Engineer: The target is a DUF4351 domain-containing protein from Alcaligenaceae.

Target sequence: MSYVTSVERVRLKREREEGKVEGRAEGKAEGKTEGFAALLSTLIARKFGVLPDWAKVRLVAADDVTLNRWAEQILDAQCIEDVFK

Starting nanobody, numbered sequentially: EVQLVESGGGLVQPGGSLRLSCAASDYILRFFIPGWYRQAPGKGREFVAAIYSGGFTIYADSVKGRFTISRDNSKNTVYLQMNSLRAEDTAVYYCAATETGRRSAIYWGQGTQVTVSS

Modelled complex:
């Protein structure tokens, strides 16, 4: 059975309470991550012809800093794995 | 304190349709990327679909065009509409919530069985 741990629950509850005022700012940050993930998905598929399921999992987990680094790497990547190094 | 609860699994004939639901808390839907994974007997757990808060979706190649992930934030629910089901879609389906950011954790529901059989 998969549950958020007690420590994670306390942190999430505290973040939610603080985030009621900041929820808009976090929504904007999530929108940037969503946009980067969408664009990078398209670029990888165009450059390499495929976007394997393992890469999709990596993209879903990534923040905007990581996605931006991967976007820089795609131009020099010789294979799909090089993008995610 | 259940955070992700799947429902809607069952037995269906090939070519049939089924809709899975995942009840998730408001804070899971706000801070995580919900999605679906599945695990067939004797195989590892594989990605099925994910949906971002703004509506961007990602699908495994094997289900694209047949499955549709959606979310209804007012009901704190994520859905997986499965059409044109095939025997190879038989699996336990898990609702998942992927934590974005500096942590890369996936939180799982209990799973719901989908069986596609004649």
């Amino acid at each position: 059975m998969s549950y958020v741990t007690s420590v994670e629950r306390v942190r999430l509850k505290r973040e939610r309470e603080e985030g009621k005022v900041e929820g808009r700012a976090e929504g904007k940050a999530e929108g940037k991550t969503e946009g980067f993930a969408a664009l990078l998905s398209t670029l990888i598929a165009r450059k390499f012809g495929v976007l394997p399921d393992w890469a999709k999992v990596r993209l879903v987990a990534a923040d905007d800093v990581t996605l931006n680094r991967w976007a820089e790497q795609i131009l020099d990547a010789q294979c799909i794995e090089d993008v995610f190094k | 304190e259940v955070q992700l609860v799947e429902s809607g699994g069952g037995l269906v004939q090939p070519g049939g349709s089924l809709r899975l639901s995942c009840a998730a808390s408001d804070y899971i839907l706000r801070f995580f990327i919900p999605g679906w994974y599945r695990q067939a007997p004797g195989k590892g757990r594989e990605f099925v679909a994910a949906i971002y808060s703004g509506g961007f979706t990602i699908y495994a190649d094997s289900v694209k065009g047949r499955f549709t992930i959606s979310r209804d934030n007012s009901k704190n629910t994520v859905y997986l509409q499965m059409n044109s089901l095939r025997a190879e879609d038989t699996a336990v389906y898990y609702c998942a919530a992927t934590e974005t950011g500096r942590r890369s954790a996936i939180y799982w529901g209990q799973g719901t069985q989908v069986t596609v059989s004649s």

Analyst: All structures and binding outcomes here are computer predictions, not measurements.

Engineer: What does the first trial give, with the nanobody's tyrosine 52 to phenylalanine and serine 53 to arginine, both in CDR2?

Analyst: Predicted binding is much weaker. Phe52 still lies against the target's Glu34 and Ala37 and adds Val60, while Arg53 gains a salt bridge to its Glu30. The binder shifts, but these contacts don't explain the drop.

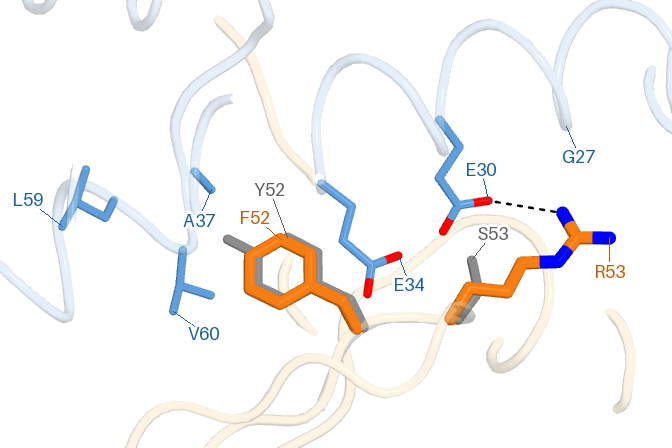
Tyrosine 52 to phenylalanine and serine 53 to arginine near target Glu30, Glu34 and Ala37, with old side chains gray, new ones orange and target residues blue. In every panel, a dashed line is a polar contact in that particular model; the text follows the consensus of the predictions, so the two can differ.

Engineer: And isoleucine 33 to tryptophan in CDR1, with threonine 98 to methionine in CDR3?

Analyst: That ranks far worse. Both original residues rest on the target's Val60, and Thr98 also on its Ala61. The variant has no reliable placement, perhaps because larger side chains crowd this patch.

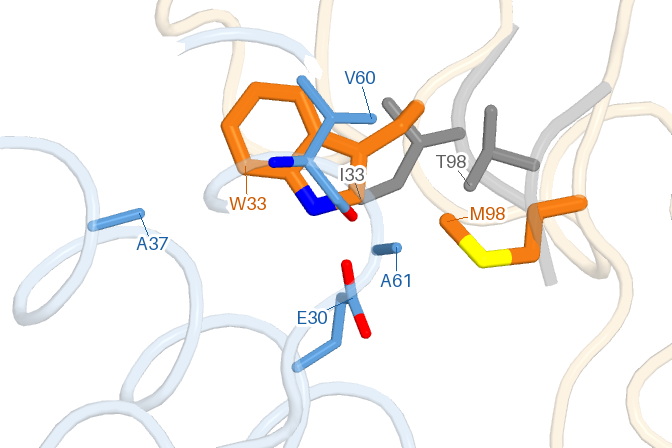
Isoleucine 33 to tryptophan and threonine 98 to methionine, overlaid on the earlier pose by target Val60 and Ala61.

Engineer: What about tyrosine 27 to tryptophan in CDR1 and glycine 101 to asparagine in CDR3?

Analyst: It ranks worse. Trp27 loses the tyrosine's contact with target Leu12, and the binder moves. Asn101, like the glycine, only grazes the target, offering little in return.

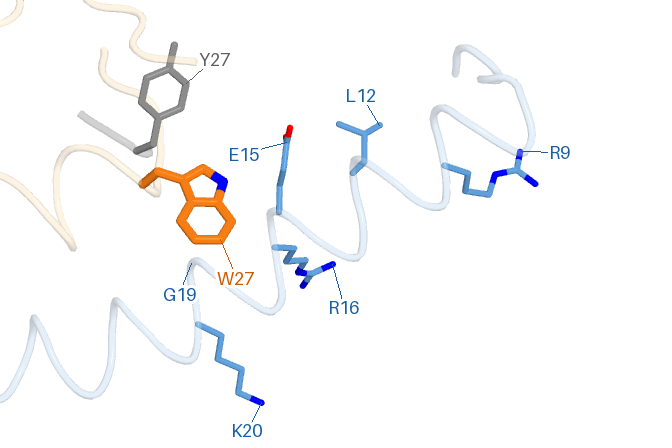
Tyrosine 27 to tryptophan near target Leu12, Glu15 and Arg16.

Engineer: Phenylalanine 56 to arginine in CDR2, with tyrosine 107 to methionine in CDR3?

Analyst: By the model, it is far less likely to bind, and its position is uncertain. The original Phe56 covers Glu34, Ala37 and Ala38 on a target helix, whereas Tyr107 has no stable contact. A charged group probably suits those alanines poorly.

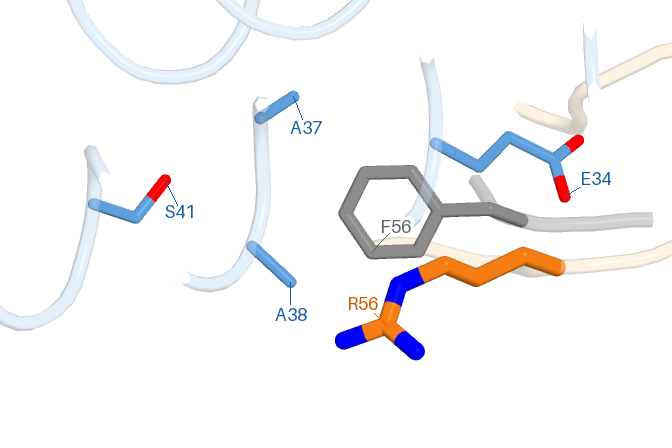
Phenylalanine 56 to arginine by target Glu34, Ala37 and Ala38.

Engineer: How about phenylalanine 56 to methionine, with arginine 103 to threonine in CDR3?

Analyst: This too ranks far worse, without a dependable pose. Arg103 has no lasting target contact to lose, so suspicion falls on position 56, where a flexible hydrophobic chain may not replace a flat ring.

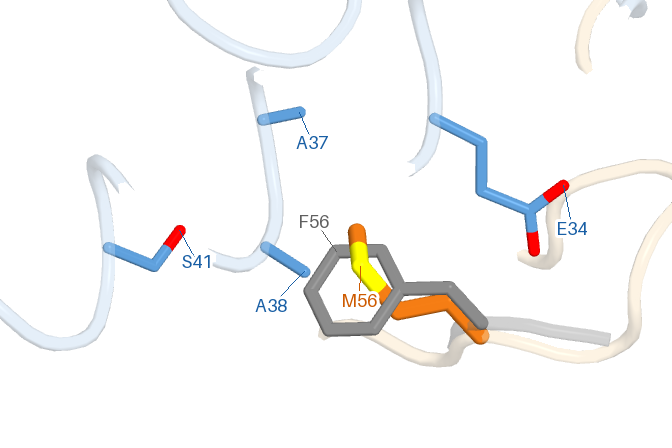
Phenylalanine 56 to methionine by target Glu34, Ala37 and Ala38.

Engineer: What happens with isoleucine 33 to valine and, in CDR3, threonine 100 to arginine?

Analyst: It is predicted to bind more tightly, and becomes the current lead. Val33 keeps the contact with target Val60. Where Thr100 only brushes the surface, Arg100 forms a salt bridge with the target's Glu30 and lies along its Thr33, Ala61 and Ala62 as the pose adjusts. That reach plausibly helps, though neither mutation is tested alone.

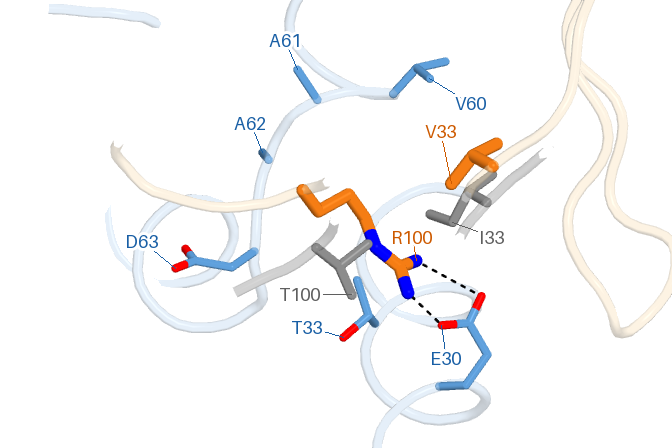
Threonine 100 to arginine and isoleucine 33 to valine near target Glu30, Thr33, Val60 and Ala61.

Engineer: From that design, tyrosine 52 to arginine and arginine 100 to tyrosine?

Analyst: Predicted binding is weaker. In a shifted pose, Arg52 pairs with target Glu30 and Glu34, but the tyrosine's contacts with Ala37 and the Leu59 backbone are gone. Tyr100 retains only target Ala61. Ring and charge apparently cannot simply trade places.

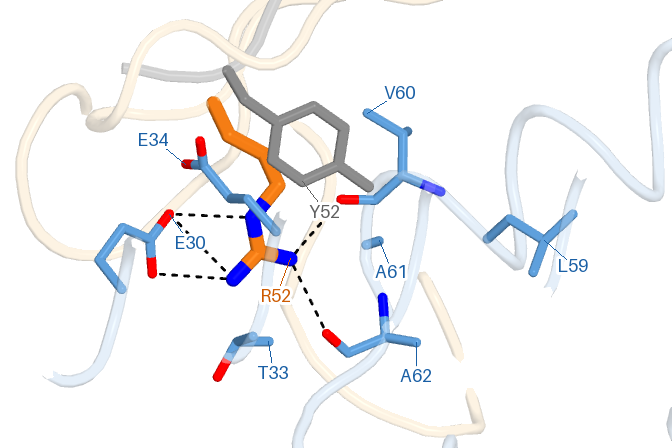
Tyrosine 52 to arginine among target Glu30, Glu34, Leu59 and Val60.

Engineer: Phenylalanine 31 to tryptophan in CDR1, plus threonine 98 to serine?

Analyst: The pair ranks far worse, and cannot be placed with confidence. In the current lead, Phe31 meets target Glu15 and Glu26, and Thr98 meets Val60 and Ala61. Either the bigger ring or the missing methyl group could be responsible.

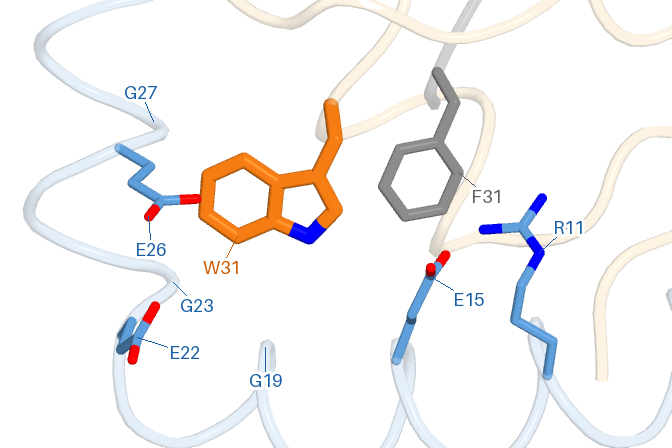
Phenylalanine 31 to tryptophan near target Glu15 and Glu26.

Engineer: And tyrosine 27 to aspartate with phenylalanine 31 to lysine?

Analyst: Predicted binding is far weaker. Neither new residue holds onto the target. Tyr27's hydrogen bond to target Arg11 and packing against Leu12 and Glu15 disappear, as do Phe31's contacts. Charges seem not to help here, despite oppositely charged target residues nearby.

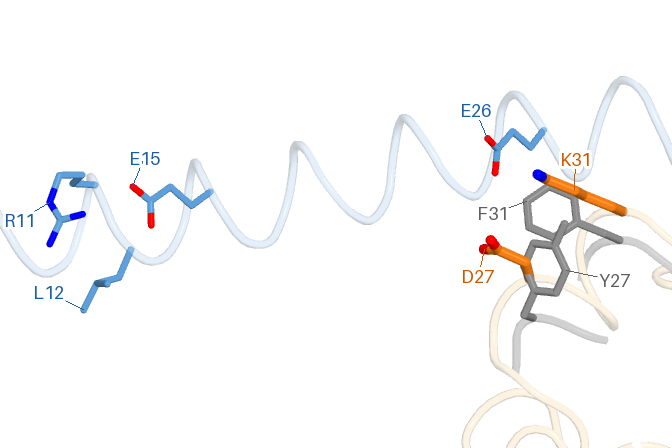
Tyrosine 27 to aspartate and phenylalanine 31 to lysine near target Arg11, Leu12, Glu15 and Glu26.

Engineer: What of tyrosine 52 to phenylalanine with phenylalanine 56 to valine?

Analyst: That ranks far below the current lead. The binder shifts and both residues touch only target Glu34. Phe52 has no hydroxyl to bond with the target's Leu59 backbone, and the short Val56 misses its Ala38.

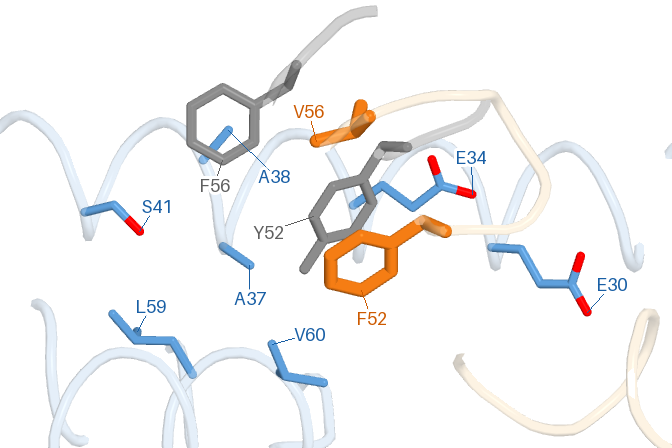
Tyrosine 52 to phenylalanine and phenylalanine 56 to valine near target Glu34, Ala38 and Leu59.

Engineer: Suppose tyrosine 52 to phenylalanine comes with glycine 101 to serine?

Analyst: It is predicted to bind much more weakly. Ser101 preserves the glycine's backbone hydrogen bond with target Ala61. Phe52 packs more widely but lacks the bond to target Leu59, and the binder moves, costing its Gly55 and Phe56 their backbone bonds to Glu34. The hydroxyl may help position CDR2.

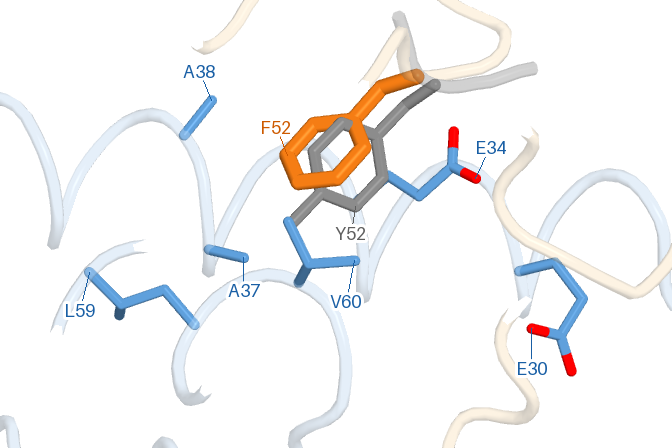
Tyrosine 52 to phenylalanine near target Glu34, Ala37, Leu59 and Val60.

Engineer: Tyrosine 59 to arginine in CDR2, and arginine 102 to glycine in CDR3?

Analyst: It ranks worse. Arg59 keeps the backbone hydrogen bond to target Lys56. Gly102 gives up a faint contact with target Asp63, and the binder's Arg100 leaves Thr33. A more flexible CDR3 is one possible cause.

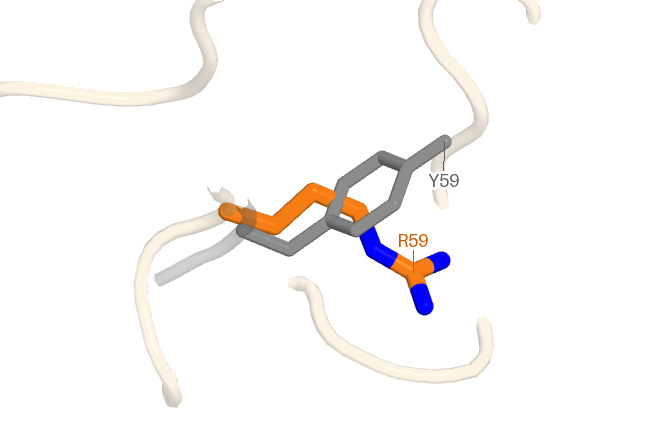
Tyrosine 59 to arginine, with no target residue close enough to draw.

Engineer: How does serine 53 to aspartate fare with serine 104 to lysine in CDR3?

Analyst: The model makes it less likely to bind. Lys104 has closer contact with target Ala61 than the serine does, and the pose changes. Asp53 hardly touches the target, but puts negative charge near its Glu30 and Glu34, which may be unfavorable.

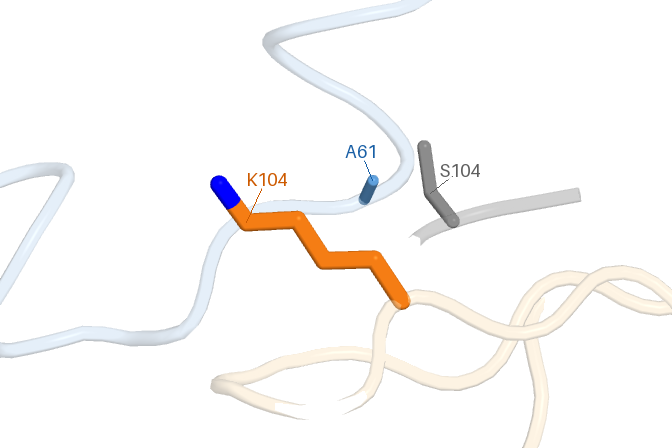
Serine 104 to lysine beside target Ala61.

Engineer: Phenylalanine 56 to tryptophan, together with arginine 102 to lysine?

Analyst: This ranks worse. Trp56 keeps the phenylalanine's contacts and adds target Ala37 and Ser41, but the binder's Tyr52 loses Ala37, suggesting the rings compete for space. Lys102 also drops the light touch on target Asp63.

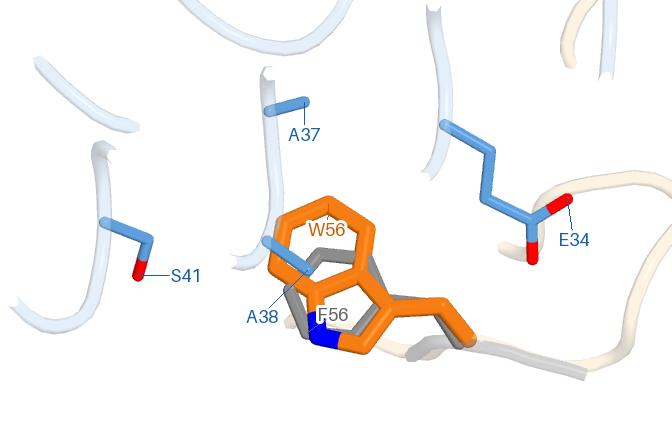
Phenylalanine 56 to tryptophan by target Glu34, Ala37, Ala38 and Ser41.

Engineer: What about phenylalanine 31 to asparagine, with isoleucine 58 to leucine in CDR2?

Analyst: Predicted binding is stronger, making this the current lead. Leu58 sits against target Lys56 as the isoleucine does, while Asn31 gives up target Glu15 and Glu26. The contacts don't account for the gain, but the ring at 31 appears dispensable.

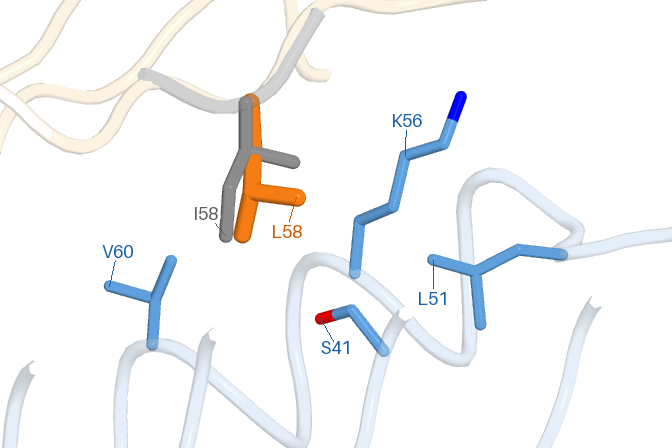
Isoleucine 58 to leucine near target Leu51, Lys56 and Val60.

Engineer: Building on that, phenylalanine 56 to serine and arginine 100 to histidine?

Analyst: It ranks far worse, with no trustworthy pose. Serine is probably too small to cover target Ala37 and Ala38, and histidine, shorter and mostly neutral, may not span from Glu30 to Ala62 as Arg100 does.

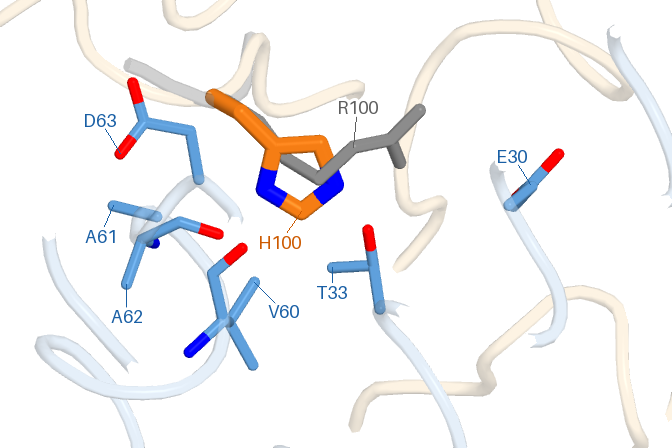
Arginine 100 to histidine, overlaid on the earlier pose near target Glu30, Ala61 and Ala62.

Engineer: Valine 33 to alanine and serine 53 to lysine?

Analyst: The variant is predicted to bind far more weakly. Lys53 reaches target Glu30 in an altered pose, but Ala33 scarcely meets Val60. Losing the valine's hydrophobic packing there may be the cost.

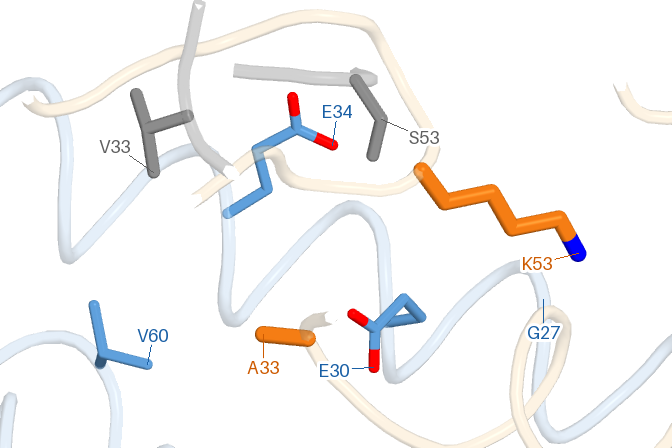
Valine 33 to alanine and serine 53 to lysine near target Glu30 and Val60.

Engineer: And serine 53 to leucine with leucine 58 to phenylalanine?

Analyst: It ranks below the current lead. Phe58 extends beyond target Lys56 to Leu59 and Val60, and Leu53 gains a backbone bond to Glu34. However, the binder shifts and its Gly54, Gly55 and Phe56 lose their own backbone bonds to Glu34, which may outweigh the additions.

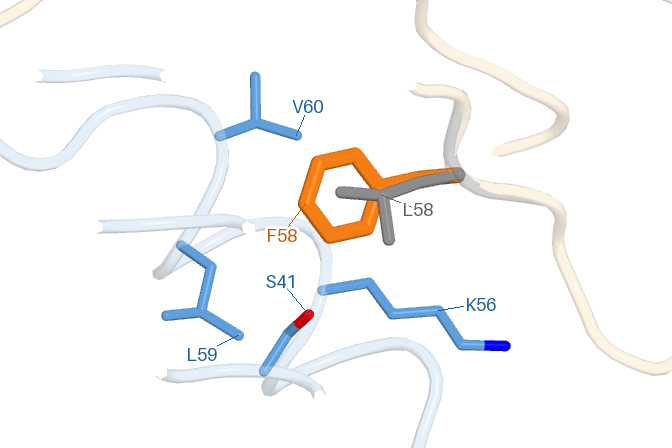
Leucine 58 to phenylalanine near target Lys56, Leu59 and Val60, with the old binder overlaid on the new pose.

Engineer: What does serine 53 to arginine do with alanine 105 to lysine in CDR3?

Analyst: It ranks better and becomes the current lead. With a shift in pose, Arg53 lies against target Glu30, which the serine only skims. Position 105 has no stable contact before or after. Positive charge may suit this acidic helix, though the mutations aren't separated, and Arg53 alongside Phe52 ranks far worse in the first trial.

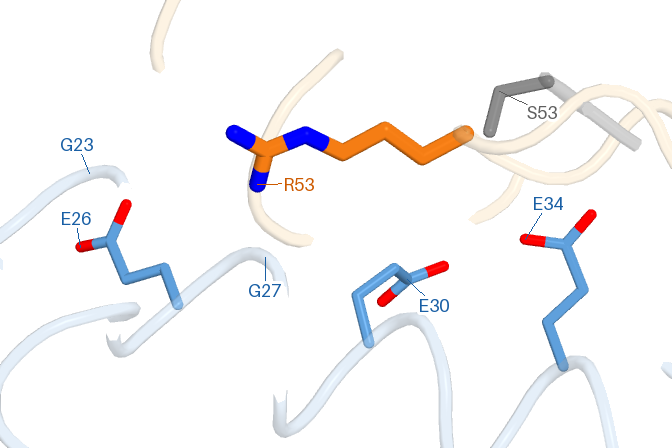
Serine 53 to arginine near target Glu26, Glu30 and Glu34.

Engineer: Which design is best overall?

Analyst: That one, which ranks far better than the start and has a confidently predicted interface. It carries the new Asn31, Val33, Arg53, Leu58, Arg100 and Lys105.

Final sequence: EVQLVESGGGLVQPGGSLRLSCAASDYILRNFVPGWYRQAPGKGREFVAAIYRGGFTLYADSVKGRFTISRDNSKNTVYLQMNSLRAEDTAVYYCAATERGRRSKIYWGQGTQVTVSS

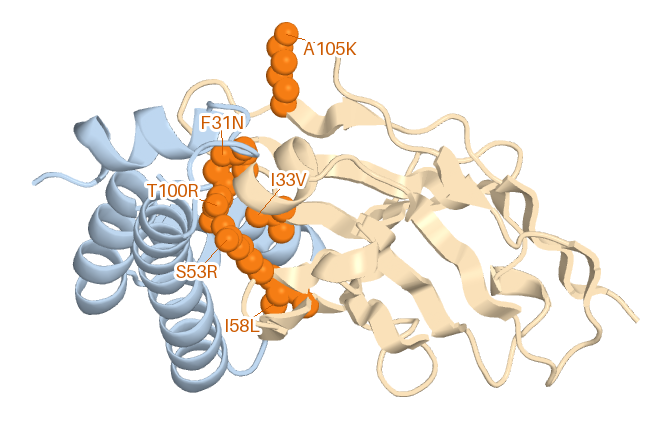
The final complex, target pale blue and binder pale orange, with side chains that differ from the start as orange spheres.

Engineer: So what does this target want from a binder?

Analyst: The predictions favor aromatic packing and backbone bonding along its Glu34, Ala37 and Ala38. The binder supplies Phe56 and Tyr52, which also bonds to the target's Leu59 backbone, while binder residues 54 to 56 hydrogen-bond to Glu34. Target Val60 and Ala61 suit compact, branched side chains like Val33 and Thr98, and Glu30 suits arginines at binder positions 100 and 53. Further out, the binder's Tyr27 meets Leu12, its Arg30 pairs with Glu26, and its Phe47, Leu58 and Asp61 surround Lys56.

The predictions argue against replacing the binder's Tyr27, Tyr52 or Phe56, making 33 or 98 much larger or smaller, or putting an acid at 53, though all these come from paired mutations. Extra contacts that displace CDR2 from Glu34 are also disfavored.